# Shaping a minibinder against an ADP-ribose pyrophosphatase

The chosen site on this gammaproteobacterial ADP-ribose pyrophosphatase mixes hydrophobic side chains, charged groups and exposed backbone. A binder has to cover the greasy parts without stranding polar groups away from water. All structures shown here are computed, and every gain, loss or lack of change is likewise an estimate, not a measurement.

Target sequence: MIGVGGLLFNRQNQVLLIKRNKPPSQGLWSVPGGKLEAGEGLTECCRREIREETGLDVNVLSLIAVVERRVENFHYVIVDFLVELRDECANTPCAASDVTEARWINLENLENYPLAAGLSEIIRRTAVRRNEGLLAPEDSATDFILPMDR

Starting binder, 94 residues: MKHYFYIPGFSEEQVEVVFRILRELAREIKEGKGDFAEILKKYLKQLESSEEWSPSQREIVRIIFLAQLEQILRRYRRHYGDNEELEEAFAELR

Here is the predicted structure of the unmutated complex.
């Protein structure tokens, strides 16, 4: 089973989290995302799931994590991307589908949310590297095809 | 690369192998010399045989390869425009 998630930050450095209403991890907060469908590309899945769950349109930037999870009789490989809002003015999430809440969360408040295992570390690592410009999608003629050598 | 990918259950040496191969793939695609279908198959096979991967690790490295290739294609299009041969080569891997 392949899952796809998106780490979405806004201009205030808040991260978008959703609260799931279905297993696995029902009642925990996570990044928006879902199951890869047949014939679907990974980045296509990421955009689709974020739109379905939150109503937001995003561009997919960098691959940041691949995590294997075995919880509640589920076995996933989860692919996480850094994403950005397509339009910063269209930034109000509307929880939908299997999601009961969608919120912009200040990083200092992450410990107040029951997160899926390991997610806090992924969020904090990504935020630091994004702020340092290591994950920013910049076009350098020498580096544009070598995403790991930015 | 230890700073760009988070892959629990892989050693630092295993992650480094993955990054090295992906870096070489990106460079060869940028150079554009040769048959893209053969280039993609070569690097995927190289990645899958580069370590004594467990069965689950082997599945994960294939997923990373495909995910990263999608990103490489996206960047290629932005800088060079569409390349039908490269797009067809990627489609054949799926």

Residues belong to the binder unless identified as the target's. Each variant is built on the best design so far and compared with it.

## Helix 3 and the neighbouring helix 1

S56R/Q71L is predicted to boost binding greatly and becomes the best design so far. In helix 3, Ser56 only grazes the target's Glu68, whereas arginine forms a salt bridge with it, though near the target's like-charged Arg70. Gln71 gives up a hydrogen bond to the backbone of target Leu61, and leucine instead nestles against target Ser62, Leu63 and Phe81. Burying a nonpolar side chain there plausibly helps, but the two substitutions are not separated.

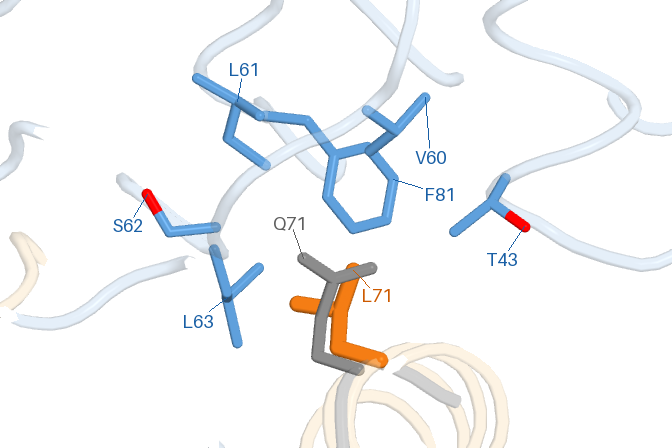
Q71L, with the old side chain in gray, the new in orange, and target residues including Ser62, Leu63 and Phe81 in blue. In every panel, a dashed line is a polar contact in that particular model; the text goes by what most predictions agree on, which may be fewer bonds.

R56K/E70K/Y76N ranks far lower, and no reliable binding pose emerges. Before the change, Glu70 hydrogen-bonds to the backbone of target Leu42 and Thr43, at the start of a helix. Such positions expose amide NH groups that welcome a carboxylate, so lysine is probably a poor match. Replacing Arg56, or Tyr76 where it rests on target Phe144, may also contribute.

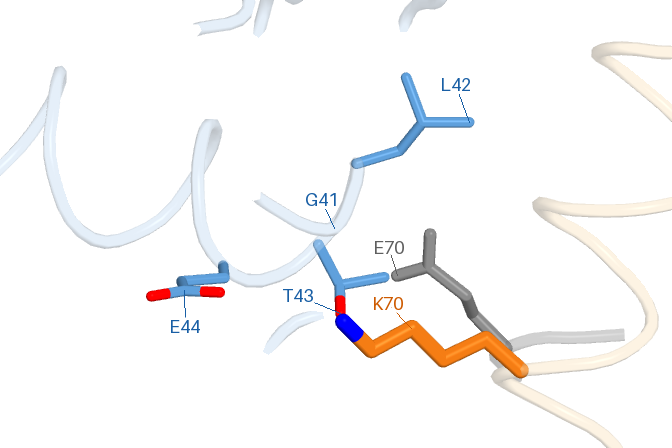
E70K, with the variant laid onto the earlier design's pose, beside target Gly41, Leu42, Thr43 and Glu44.

A26K/R74L leaves predicted binding about the same and is not kept. In helix 1, Ala26 lies against target Phe144, while lysine only brushes target Ser140. Position 74 trades a hydrogen bond to the backbone of target Val60 for packing on target Thr43. The pose shifts, and neither original contact appears indispensable.

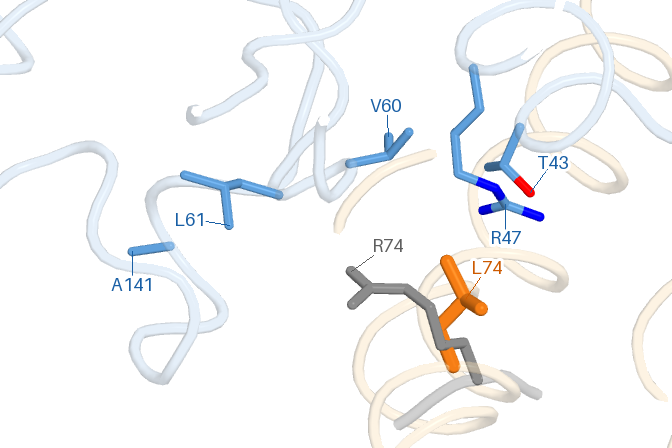
R74L near target Thr43, Arg47, Val60 and Leu61.

With H79R, the ranking hardly moves, so histidine stays. This helix 3 position merely exchanges a glancing contact with target Thr142 for one with target Glu138, without forming a salt bridge.

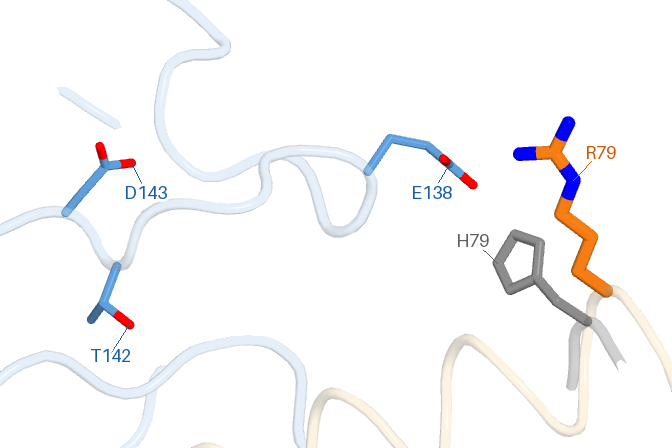
H79R near target Glu138, Thr142 and Asp143.

E70N/L71W is predicted to diminish binding sharply, leaving no dependable pose. Asparagine is shorter than Glu70 and uncharged, so it may miss the target's helix end. Tryptophan may be too large for the space Leu71 fills beside target Leu63 and Phe81. Either could be responsible.

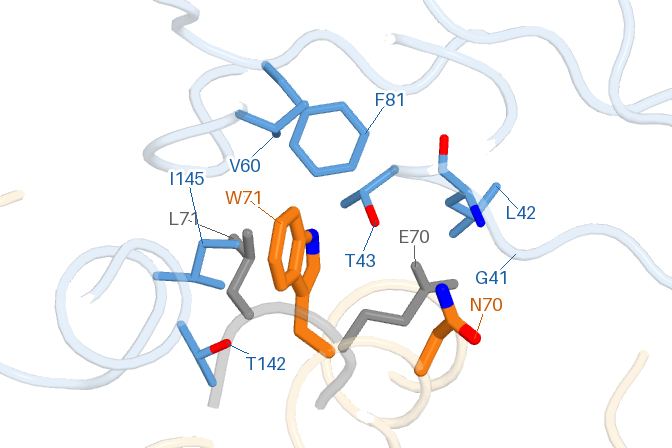
L71W and E70N among target Gly41, Leu42, Thr43, Val60 and Phe81.

A26W/Y76E/H79K also ranks far lower. Ala26 and Tyr76 both lean on target Phe144, but none of the new side chains holds a lasting contact. As the pose shifts, Lys30 and Arg75 lose that ring too. Stripping the cover from an exposed aromatic group is a likely cost.

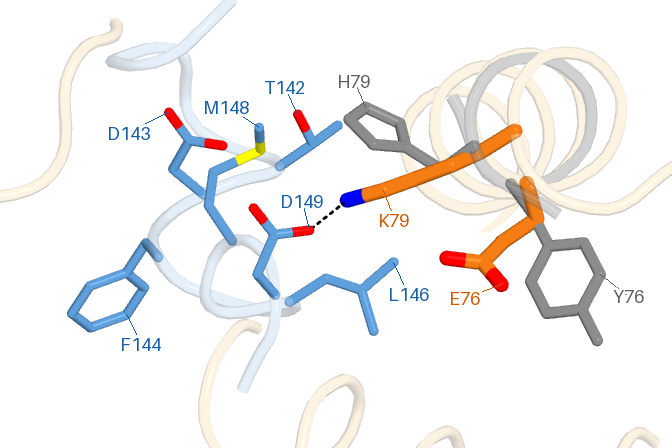
H79K and Y76E near target Thr142, Asp143, Phe144 and Leu146.

## The N-terminal loop and the far end of helix 3

P8F ranks lower and is dropped. Position 8 lies in a loop that runs along a target strand, where proline and phenylalanine both pack on target Val67. The larger ring finds no new partner, and Tyr6 loses its own contact with that valine, suggesting that the bulk displaces the loop.

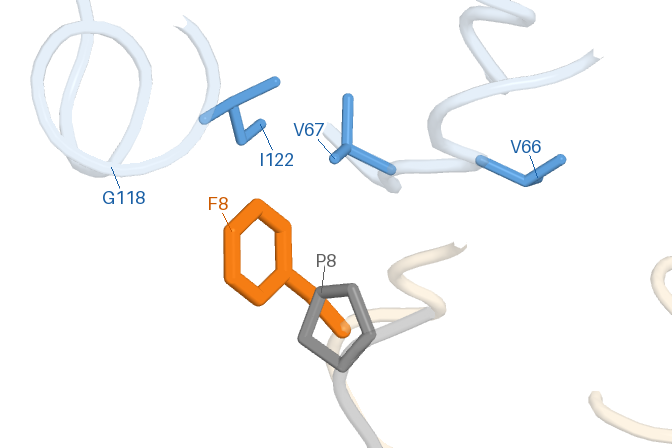
P8F beside target Val66, Val67, Gly118 and Ile122.

I7V is predicted to boost binding and is carried forward. Both side chains make only faint contact with target Val66. Elsewhere, Ile60 regains packing on that valine while Lys30 loses target Phe144. These small rearrangements do not clearly explain the gain.

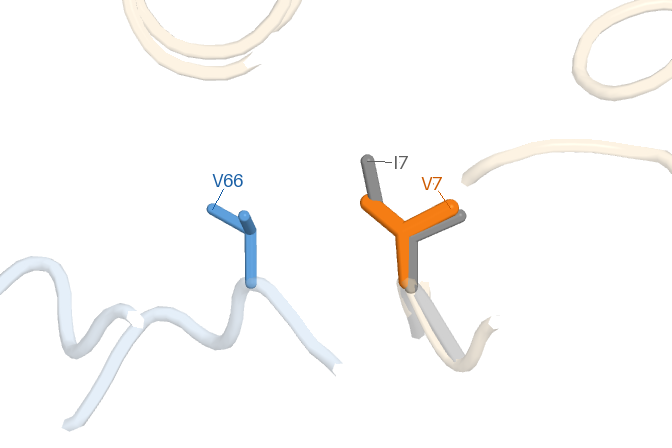
I7V beside target Val66.

H79R, now made alongside Val7, again has little effect on the ranking and is not kept. Histidine has no stable partner here, whereas arginine hydrogen-bonds to the backbone of target Asp139. The pose shifts, bringing Tyr4 and Phe19 onto target Leu146. Added contacts evidently need not mean better predicted binding.

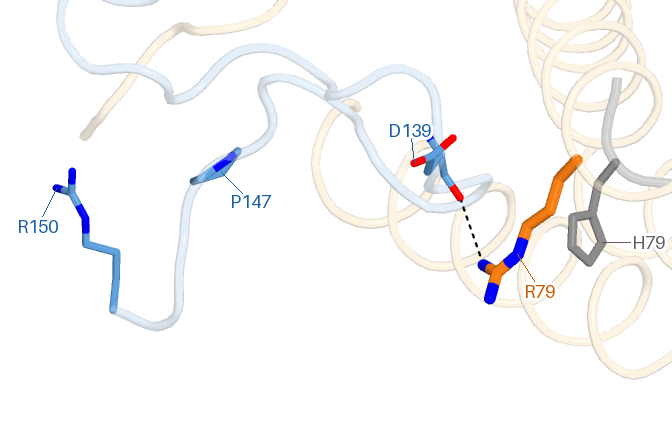
H79R near target Asp139, Pro147 and Arg150.

I63Y/E70Y/R78H ranks far lower, with no trustworthy pose. Ile63 had fitted against target Ile2 and Val77, where tyrosine may be too bulky, while Arg78 had no persistent contact. Tyrosine at 70 also removes the carboxylate from the target's helix end, a loss shared with the earlier variants that yield no clear pose.

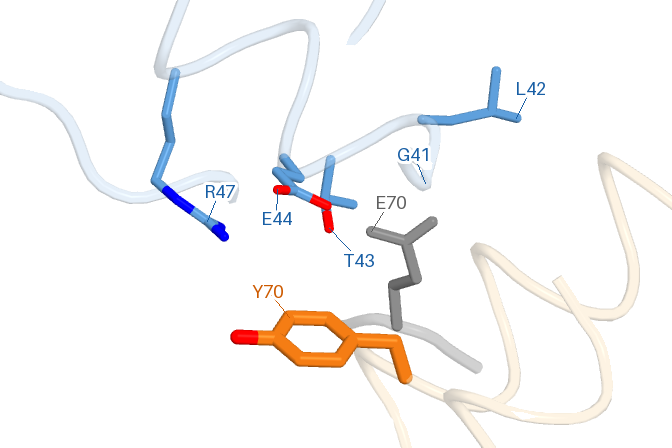
E70Y beside target Gly41, Leu42, Thr43 and Glu44.

P8E/E24D/H79R ranks higher and becomes the best design so far. Glu8 keeps proline's packing on target Val67, adds a backbone-to-backbone hydrogen bond with target Val66, and bonds to the backbone of target Glu68. Unlike proline, it has an NH to offer, although that alone does not help Phe8. Position 24 stays out of steady contact. Arg79 now forms a salt bridge with target Asp143 and lies against target Phe144. Since H79R alone is neutral, the extended strand pairing is a plausible contributor, but the gain belongs to the combination.

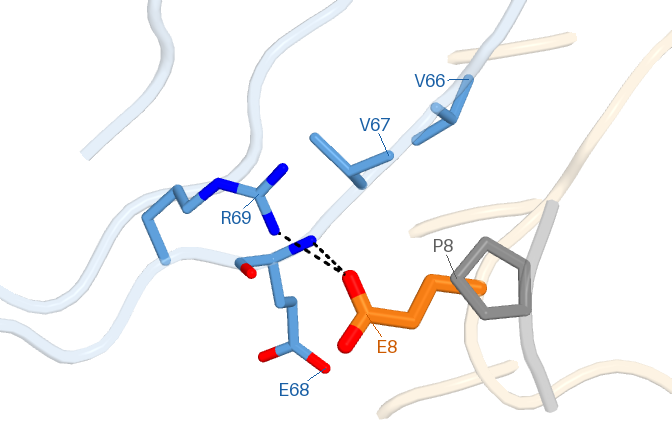
P8E alongside target Val66, Val67, Glu68 and Arg69.

## The strand edge and its flanking contacts

Y6K/F19Y is predicted to diminish binding. In the loop, Tyr6 pairs its backbone with target Ile64 and Val66 and lays its ring across target Ala65, Val67 and Arg125. Lysine keeps the pairing and gains a salt bridge with target Glu121, but loses the packing and sits near the positive charge of target Arg125. Tyr19, in helix 1, presses more firmly than Phe19 on target Ile145. The new contacts apparently do not make up for the lost ring.

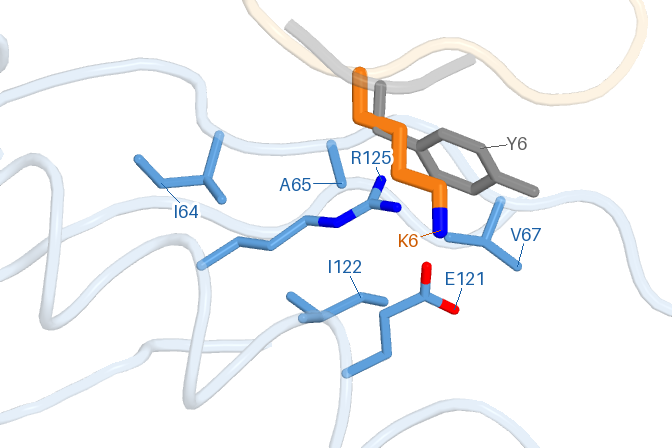
Y6K among target Ala65, Val67, Glu121 and Arg125.

Y6F/E70P ranks far lower. Phe6 preserves the backbone pairing and most of the packing, losing target Arg125. Pro70 still touches target Thr43 but forms none of glutamate's hydrogen bonds, and the pose shifts. Proline also tends to distort helices, making it the likelier cause.

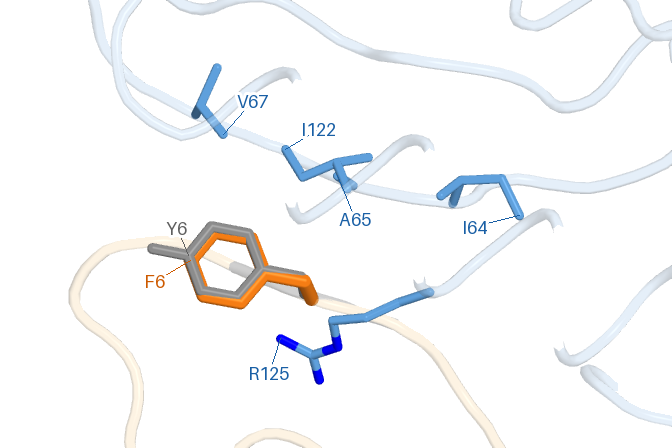
Y6F beside target Ala65, Val67, Ile122 and Arg125.

For Y6V/L22Y, the prediction is diminished binding. Val6 retains the backbone bonds and contact with target Arg125, but no longer reaches target Ala65 or Val67. In helix 1, Leu22 just skims target Ile145, while tyrosine packs against it and target Ala141. Meanwhile Leu71 loses target Thr43 and Phe81, so looser packing at either place could explain the drop.

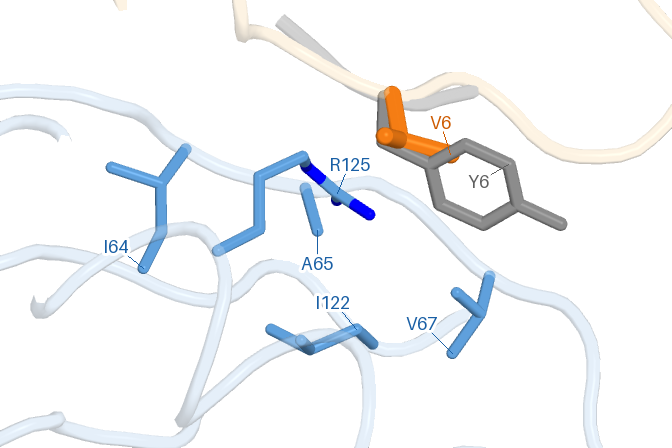
Y6V beside target Ile64, Ala65, Val67 and Arg125.

K2A/E70F ranks far lower. Position 2, in the loop, makes only marginal contacts before and after. Phe70 touches target Thr43 but cannot replace glutamate's hydrogen bonds. The pose shifts, and although Met1 gains contacts, Tyr6 loses part of its pairing and packing. Again, a large loss accompanies the removal of Glu70.

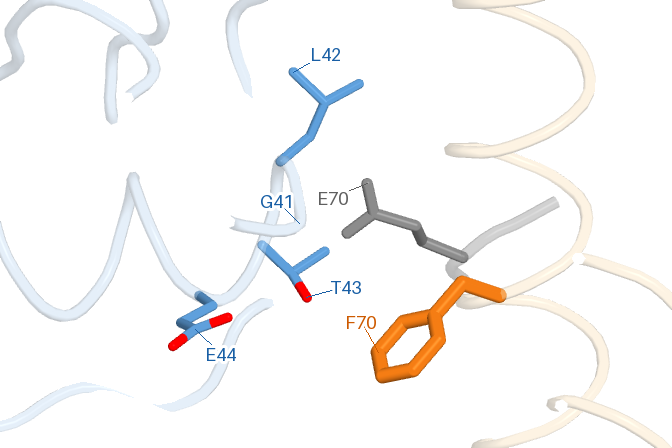
E70F beside target Gly41, Leu42, Thr43 and Glu44.

R56Q leaves predicted binding essentially unchanged, and arginine stays. Glutamine gives up the salt bridge with target Glu68 but also escapes the nearby positive charge of target Arg70, and these effects may cancel. This suggests, without proving it, that Leu71 supplies most of the gain from S56R/Q71L.

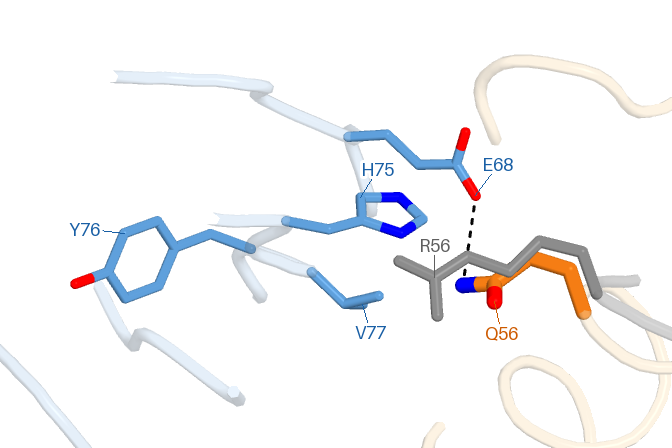
R56Q near target Glu68, His75 and Val77.

## The target's C-terminal segment

L22A ranks lower. Leucine only grazes target Ile145, and alanine actually packs on target Phe144, but the pose shifts and Leu71 loses target Thr43. The direct contacts explain little; Leu22 may help hold the binder's helices in place.

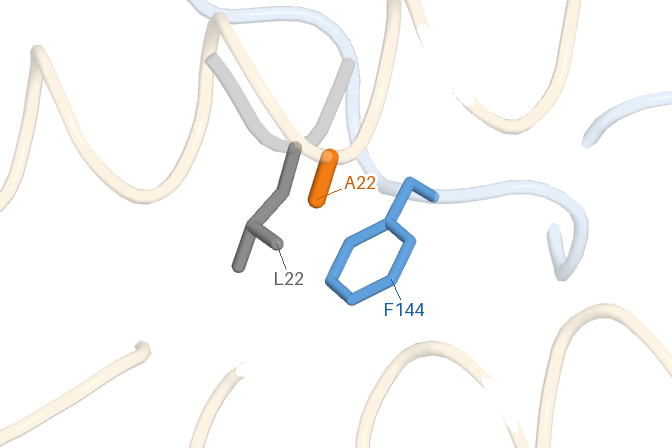
L22A beside target Phe144.

A26V/K30N/R75D is predicted to diminish binding. Val26 loses alanine's packing on target Ile145, and Asn30 loses lysine's contacts with target Ser140 and Phe144. Arg75 had hydrogen-bonded to the backbones of target Leu61, Asp143 and Leu146 while lying against target Phe144 and Leu146. Aspartate, short and unable to donate such bonds, only brushes target Ala141. All these losses may contribute.

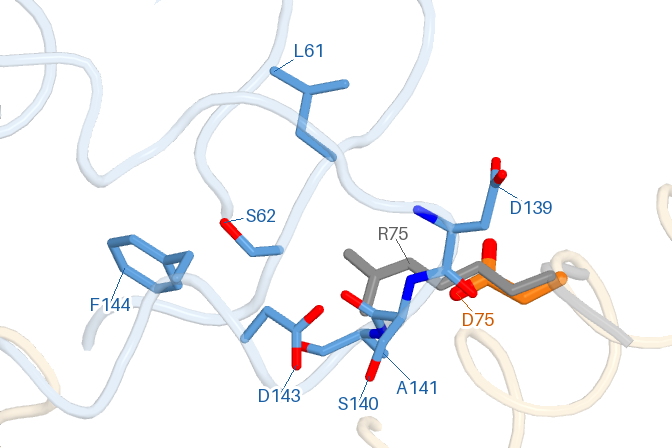
R75D near target Leu61, Ala141, Asp143 and Phe144.

## The assembled interface

The best design overall carries I7V/P8E/E24D/S56R/Q71L/H79R. It ranks far higher than the start, and its interface is predicted with confidence.

Final binder: MKHYFYVEGFSEEQVEVVFRILRDLAREIKEGKGDFAEILKKYLKQLESSEEWSPRQREIVRIIFLAQLELILRRYRRRYGDNEELEEAFAELR

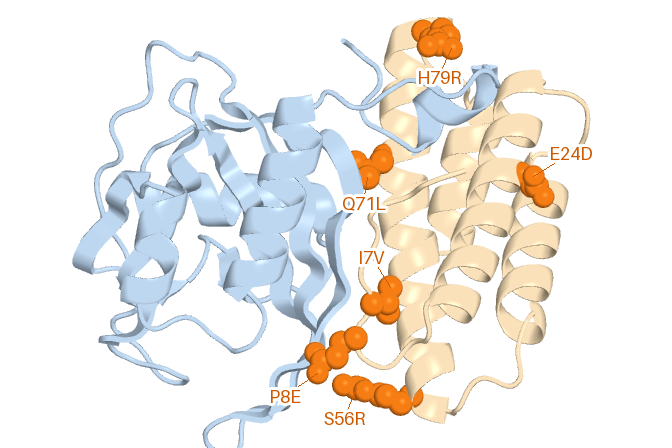
The final complex, with the target in pale blue, the binder in pale orange, and side chains that differ from the start as orange spheres.

The predictions favor glutamate at 70, hydrogen-bonded to the helix end at target Leu42 and Thr43, and a medium-sized hydrophobe such as leucine at 71, against target Leu63 and Phe81. Every variant lacking Glu70 ranks far lower, although each carries other substitutions. Along the target's strand, they favor backbone pairing through positions 6 and 8, with tyrosine covering target Ala65, Val67 and Arg125, valine at 7 and glutamate at 8.

Around target Phe144 and Ile145, the preferred arrangement uses Tyr76 and the long side chains of Lys30, Arg75 and Arg79, with Leu22 retained nearby. Positions 56 and 74 appear more tolerant, and arginine at 79 brings no predicted gain alone. The changes to avoid are replacing Glu70, putting bulky rings at 8 or probably 71, trimming Leu22, and placing acidic side chains at 75 or 76.